Researcher: The target is a DUF1488 domain-containing protein from Bradyrhizobium: MDGFKIKIARIEIISPNERGEDLRLAFQFESDQTSFSLPVFLNSREFDDTEVVEVARSKLYEVFRQLCDQCKVWQLSDDERRKLASINARPAS

The starting design is a 90-residue minibinder: SSKLKSLIKQLRKVLKKIRKLLKKLKSPKHREIKRRLSRFAKKMEDILDKYEKELEEEEMSEEEEEEYIEKFENKLELAENYADDVKRQL

A model of the two together, with the target as the first chain:
């Protein structure tokens, strides 16, 4: 499987939270490497209620874009990877 | 397209199921969800009626058809989840 299999596990109408959000869409993400769930909360009055799946997906895109930008500093250079891979070097004789 | 016709049939069936389930919600505490999902079902049926009429009048390109398939698959998934949510409240 290339990349993630993405599906909606559940959509619930909920009591409004502090931000007035009354709709919860739980997305499930699965790949060979990892598996996780993310909820998206919407205020159903702000959107066309027949298109809330598309709205939720758009909000998730923005979340992932921001996370990708924030995690850029976690990348290792090729040199840094080589240094970490060679940590087992024997002491000089 | 047989895929689109199948999706429309499935969606109409789920909308009918939603309406039946909503009739079983008798408590005043369910008045708002009943109003919201009745309105949703009506809007969806109007969208389907409009689309089926347009299909009889015009041929679609393959790109247009694929776009509508995705949109109706999303709407079907949404409707199925709403039906499940109403069932949980019975």
């Amino acid at each position: 499987m290339d990349g993630f299999k993405i599906k909606i596990a559940r959509i619930e109408i909920i009591s409004p939270n502090e931000r007035g959000e009354d709709l919860r869409l739980a997305f499930q993400f699965e790949s060979d490497q990892t598996s996780f769930s993310l909820p998206v909360f919407l205020n159903s009055r702000e959107f066309d209620d027949t298109e809330v799946v598309e709205v939720a997906r758009s909000k998730l895109y923005e979340v992932f874009r921001q996370l990708c930008d924030q995690c850029k500093v976690w990348q290792l250079s090729d040199d840094e990877r080589r240094k970490l891979a060679s940590i087992n070097a024997r002491p000089a004789s | 397209s047989s895929k689109l016709k199948s999706l429309i049939k499935q969606l109409r069936k789920v909308l009918k199921k939603i309406r039946k389930l909503l009739k079983k919600l008798k408590s005043p505490k369910h008045r708002e969800i009943k109003r919201r999902l009745s309105r949703f079902a009506k809007k969806m049926e109007d969208i389907l009626d409009k689309y089926e009429k347009e299909l009889e009048e015009e041929e679609m390109s393959e790109e247009e058809e694929e776009e509508y398939i995705e949109k109706f698959e999303n709407k079907l998934e949404l409707a199925e989840n709403y039906a499940d949510d109403v069932k949980r409240q019975l």

How does it sit?

Modeller: Its second and third helices lie against the target's strand from I8 to I13 and the loop and helix from D48 to R57. Binder I33, L37 and Y82 gather around target I13, while binder F40, M44 and I47 surround target T50. All structures and outcomes here come from computation, not experiment.

Researcher: In binder helix 2, R36 touches target I13, forms a salt bridge with D22 and hydrogen-bonds to S44. Would R36M help or hurt the predicted interaction?

Modeller: Help, and this becomes the baseline. Methionine gives up the polar bonds, keeps target I13 and adds L23. An uncharged residue probably suits this hydrophobic patch better.

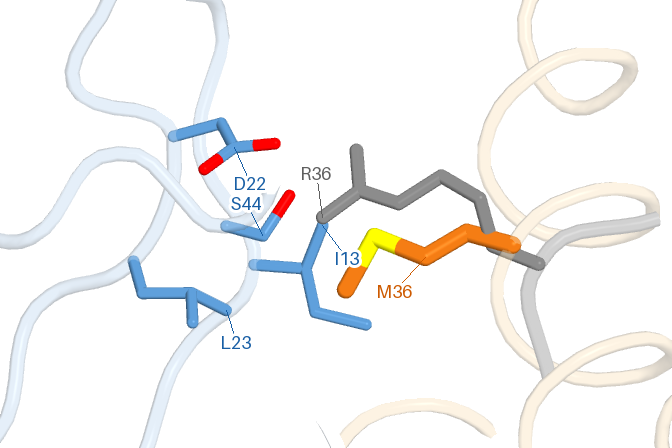
R36M, with the old side chain gray, the new one orange, and target I13, D22, L23 and S44 blue. These views use one predicted model apiece and draw its polar contacts as dashes; the text follows the consensus of the predictions, so the two can differ.

Researcher: In helix 3, N74 touches target V53 and hydrogen-bonds to E54 and R57, while binder R88 lies against the like-charged target R10. Does N74S with R88S retain less predicted affinity than the baseline?

Modeller: Yes, far less. S74 keeps target V53 and R57 but loses E54, and S88 only grazes target R10. Serine may be too short, though either substitution could be responsible.

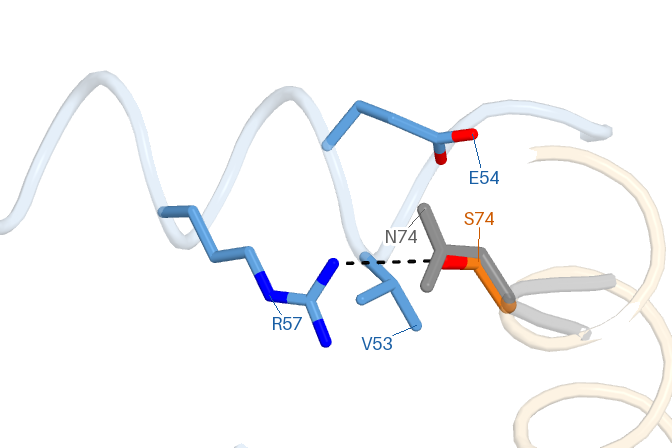
N74S beside target V53, E54 and R57.

Researcher: On the same helix, L78 rests on target T50 and V52, and D85 touches target E12 and hydrogen-bonds to the I13 backbone. Does L78Y with D85M lose predicted affinity?

Modeller: Yes, affinity is lost. The tyrosine meets target I11, L25, V52 and V53, and the methionine spans I11 to I13. However, binder L37 leaves target I13, and binder N81 loses its backbone bond to target I11. The bulky ring may displace its neighbours, but its effect isn't isolated.

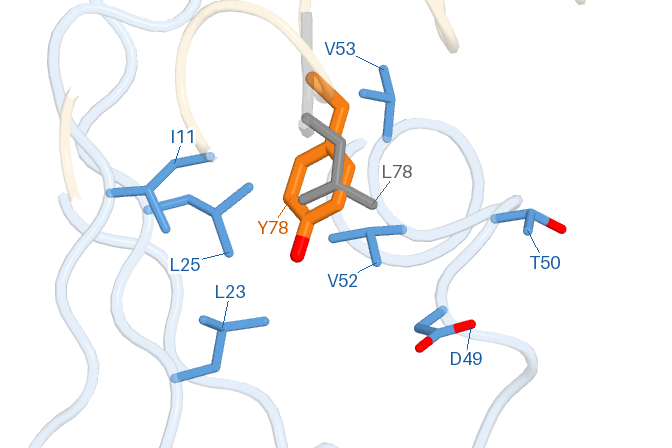
L78Y among target I11, L25, T50, V52 and V53.

Researcher: E32 in helix 2 has no lasting contact, and N81 in helix 3 touches target I11 and bonds to its backbone. Would E32R with N81L help or hurt?

Modeller: They are predicted to help, and both join the baseline. R32 reaches target P16, D22 and the I14 backbone. L81 lies across target I8, R10 and I11, plausibly replacing a hydrogen bond with broader nonpolar contact. This design can't apportion the gain.

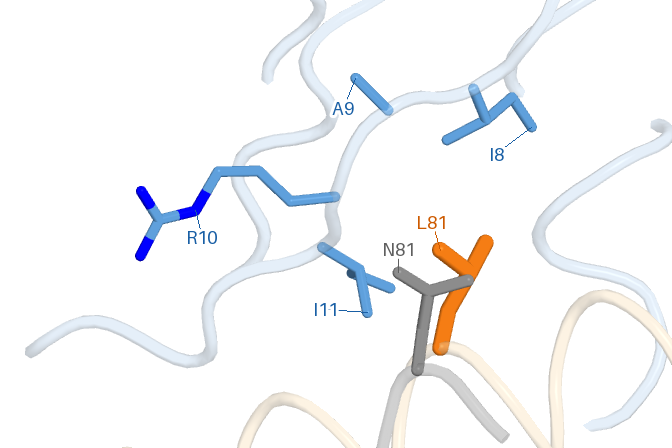
N81L beside target I8, A9, R10 and I11.

Researcher: M44 in helix 2 touches target T50, and E77 in helix 3 pairs with target R57. Does M44S with E77S retain less modelled affinity?

Modeller: Yes, much less. Neither serine holds a contact, and binder K43 and I47 also come off target T50. Lost packing, lost charge pairing or both could explain it.

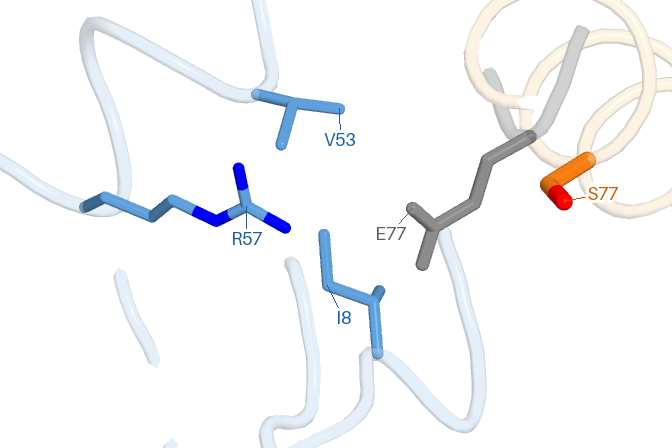
E77S with target I8, V53 and R57.

Researcher: Back to binder L78, against target T50 and V52. Does L78A lose affinity?

Modeller: No, predicted affinity is roughly preserved, though the baseline keeps leucine. Alanine only brushes the target, but binder E77 and Y82 gain contact with target V53 and V52, respectively, which may compensate.

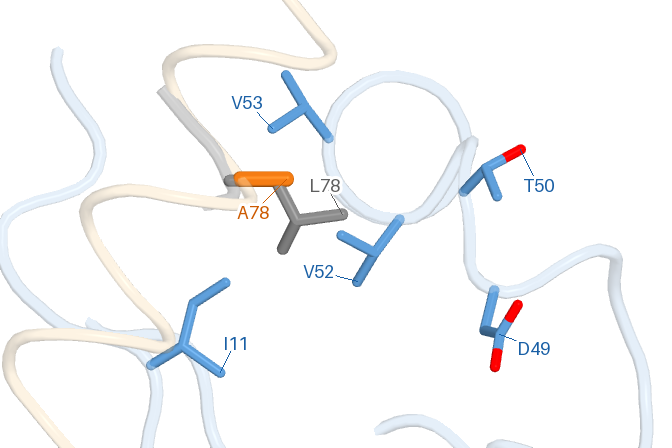
L78A with target I11, T50, V52 and V53.

Researcher: K43 in helix 2 forms salt bridges with target D48 and D49 and touches T50. Would K43W help or hurt the modelled interaction?

Modeller: Hurt. Tryptophan hardly reaches target D49 and T50, and the salt bridges disappear. This acidic loop appears to prefer positive charge to bulk.

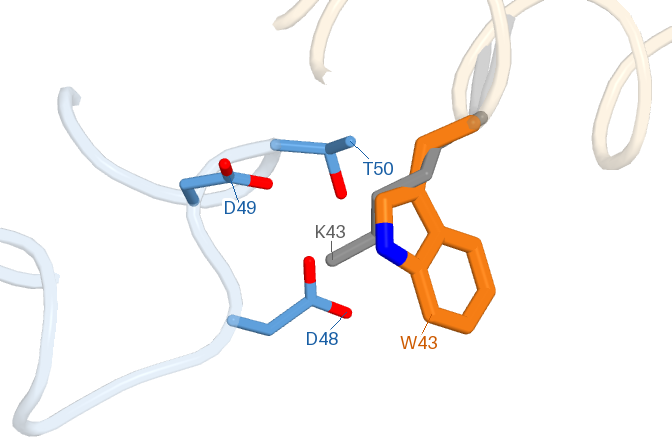
K43W beside target D48, D49 and T50.

Researcher: Binder M36 now touches just target I13. Does M36A retain less predicted affinity?

Modeller: No, about the same, and methionine stays. Alanine skims target I13, and binder R32 loses its bonds to target I14 and D22. So the earlier gain may owe more to removing arginine than to adding methionine.

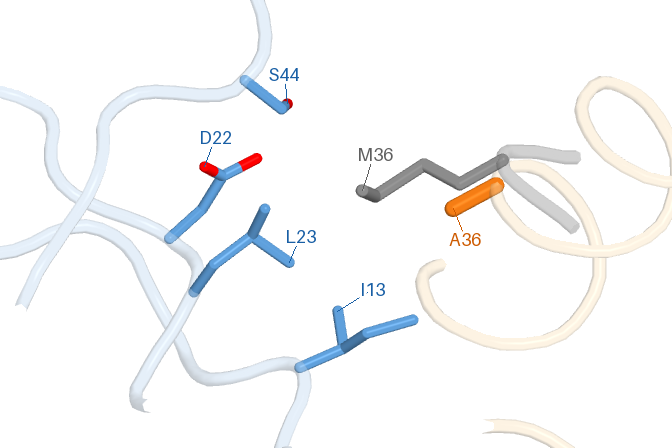
M36A with target I13, D22, L23 and S44.

Researcher: Binder D85 lies against target I11 and E12 and bonds to the I13 backbone. Does D85F lose affinity?

Modeller: No, it gains predicted affinity and enters the baseline. The ring gives up the hydrogen bond but covers target I11, E12 and I13. It probably shields the isoleucines while removing a negative charge near the glutamate.

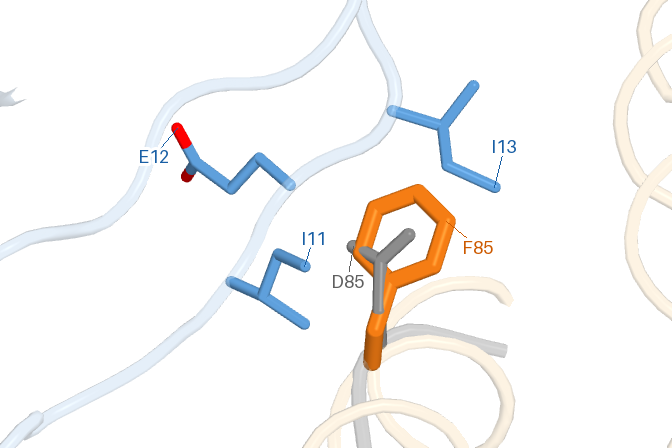
D85F beside target I11, E12 and I13.

Researcher: In this baseline, binder L78 touches target T50, V52 and V53. Would L78M help or hurt?

Modeller: It is predicted to hurt. Methionine loses target V53, and binder F85 leaves target I11. Since alanine is tolerated in the earlier baseline, a longer chain disturbing its neighbours seems likelier than a simple shortage of contact.

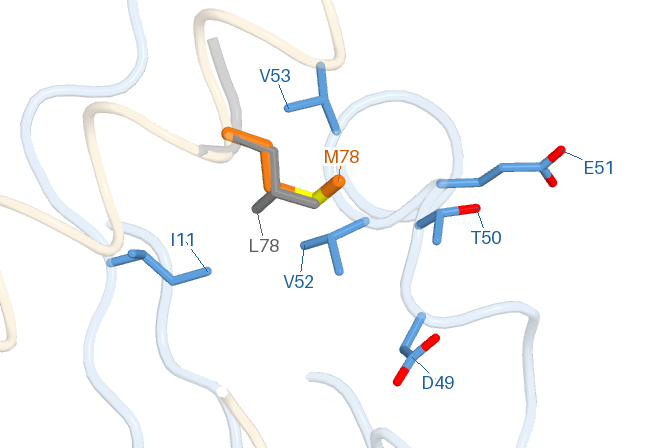
L78M with target I11, T50, V52 and V53.

Researcher: Binder F85 covers target I11 to I13. Does F85Q retain less computed affinity?

Modeller: Yes, it retains less. Glutamine keeps target I11 and E12 but misses I13, and its polar amide is probably a poorer cover for this surface.

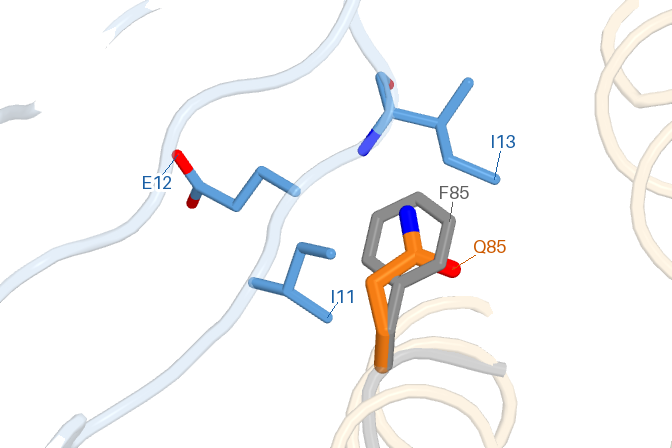
F85Q beside target I11, E12 and I13.

Researcher: Does F85G, taking that same ring off the target strand, lose affinity?

Modeller: Yes, predicted affinity falls. Glycine scarcely meets target I11, and binder R88 loses its bond to that residue's backbone. This suggests the ring contributes something beyond replacing a charge.

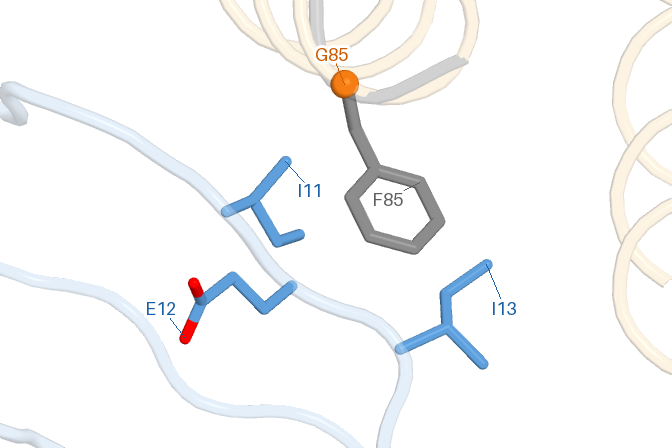
F85G beside target I11, E12 and I13.

Researcher: Binder R32 bonds to the backbone of target I14, and binder M36 touches target I13. Would R32E with M36F help or hurt the predicted interaction?

Modeller: Neither, really, so the baseline stands. The glutamate makes no stable contact, while the phenylalanine reaches target I13, L23 and S44. The effects may cancel, or both positions may be permissive.

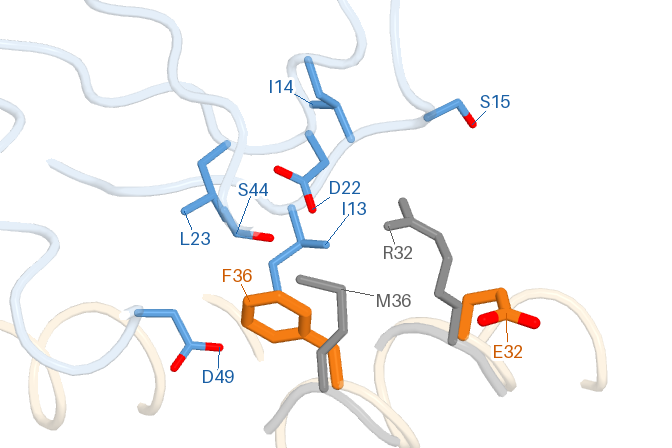
M36F and R32E with target I13, I14, D22, L23 and S44.

Researcher: Binder R32 has that backbone bond, and R39, also in helix 2, grazes target D49. Does R32Q with R39H retain less modelled affinity?

Modeller: No, about the same, and neither is kept. Glutamine preserves the bond to target I14 and touches I13, while histidine hydrogen-bonds to target D49. A positive charge at binder position 32 seems dispensable, at least in this pairing.

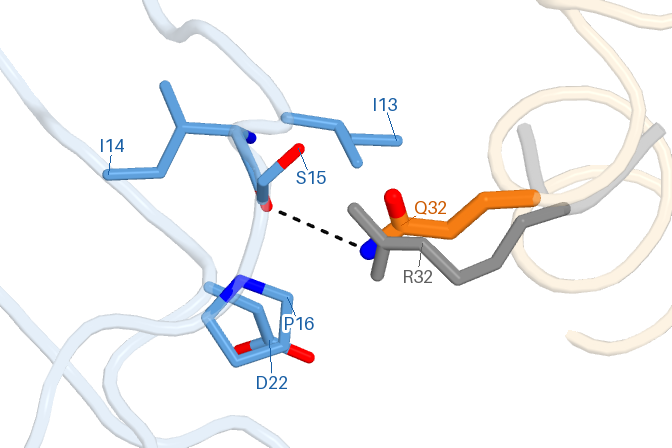
R32Q with target I13, I14, P16 and D22.

Researcher: Binder N74 hydrogen-bonds to target E54 and R57. Does N74E lose affinity?

Modeller: Yes, a loss is predicted. Glutamate forms a salt bridge with target R57 but puts its charge close to E54. A neutral amide probably serves these oppositely charged neighbours better.

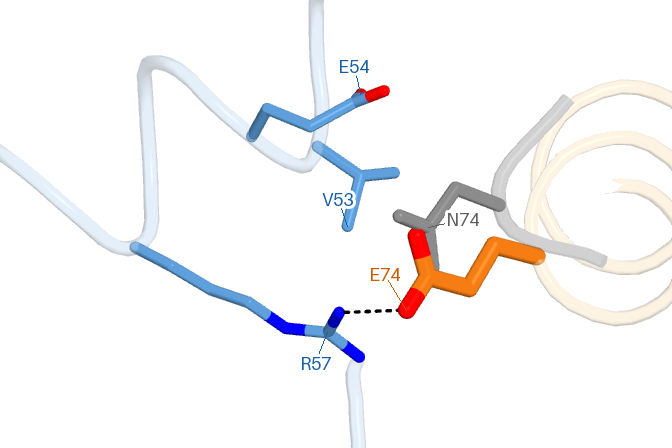
N74E beside target V53, E54 and R57.

Researcher: In helix 3, Y82 rests on target I11 and I13, and R88 touches target R10 and bonds to the I11 backbone. Would Y82N with R88M help or hurt the predicted interaction?

Modeller: Hurt, by a lot. The asparagine leaves both isoleucines and just brushes target V53, while the methionine meets target A9 instead. Losing the aromatic ring may unseat the binder, but the substitutions can't be separated.

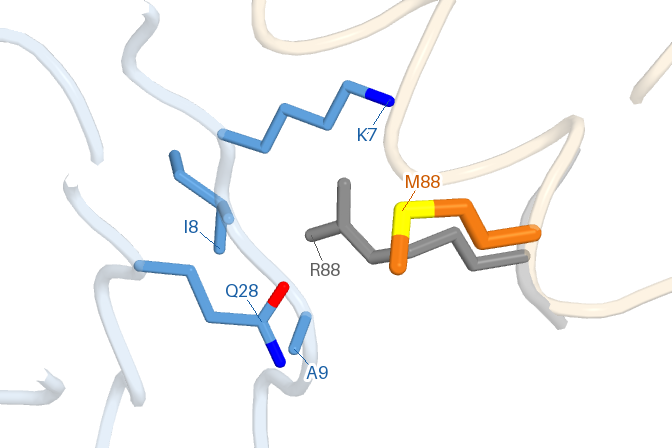
R88M, with the old binder superimposed on the new pose, near target K7, I8, A9 and Q28.

Researcher: Which design comes out best overall?

Modeller: The one carrying E32R, R36M, N81L and D85F, predicted to bind far better than the start and with a confidently modelled interface: SSKLKSLIKQLRKVLKKIRKLLKKLKSPKHRRIKRMLSRFAKKMEDILDKYEKELEEEEMSEEEEEEYIEKFENKLELAELYADFVKRQL

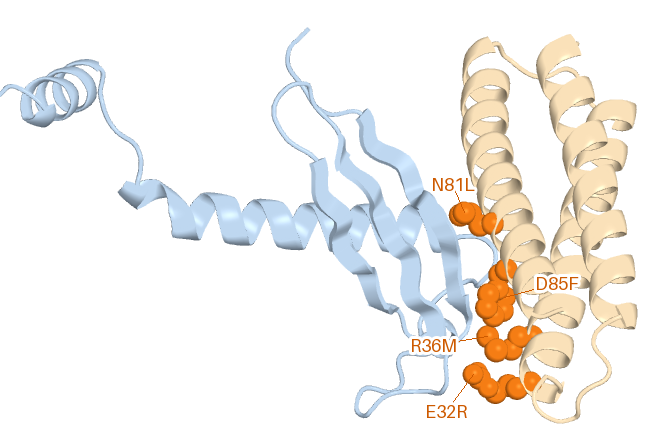
The final complex, with the target pale blue, the binder pale orange and the side chains that differ from the start as orange spheres.

Researcher: What does this target want from a binder?

Modeller: The predictions favor hydrophobic cover for its I8 to I13 strand, supplied by binder I33, L37, L81, Y82 and F85, with the clearest evidence for the ring at 85. Binder F40, M44 and I47 give similar cover to target T50. Around these patches, the favored designs match polar partners: lysine at 43 for target D48 and D49, a neutral amide at 74 for target E54 and R57, and probably glutamate at 77 for R57.

Binder positions 32 and 36 appear flexible, though 36 does better without arginine, and 78 accepts leucine or alanine. The predictions argue against longer side chains at 78, small or polar ones at 85, an acid at 74 and trading the charge at 43 for bulk. They also disfavor the paired replacements at 44 and 77, 74 and 88, and 82 and 88, which strip away established contacts.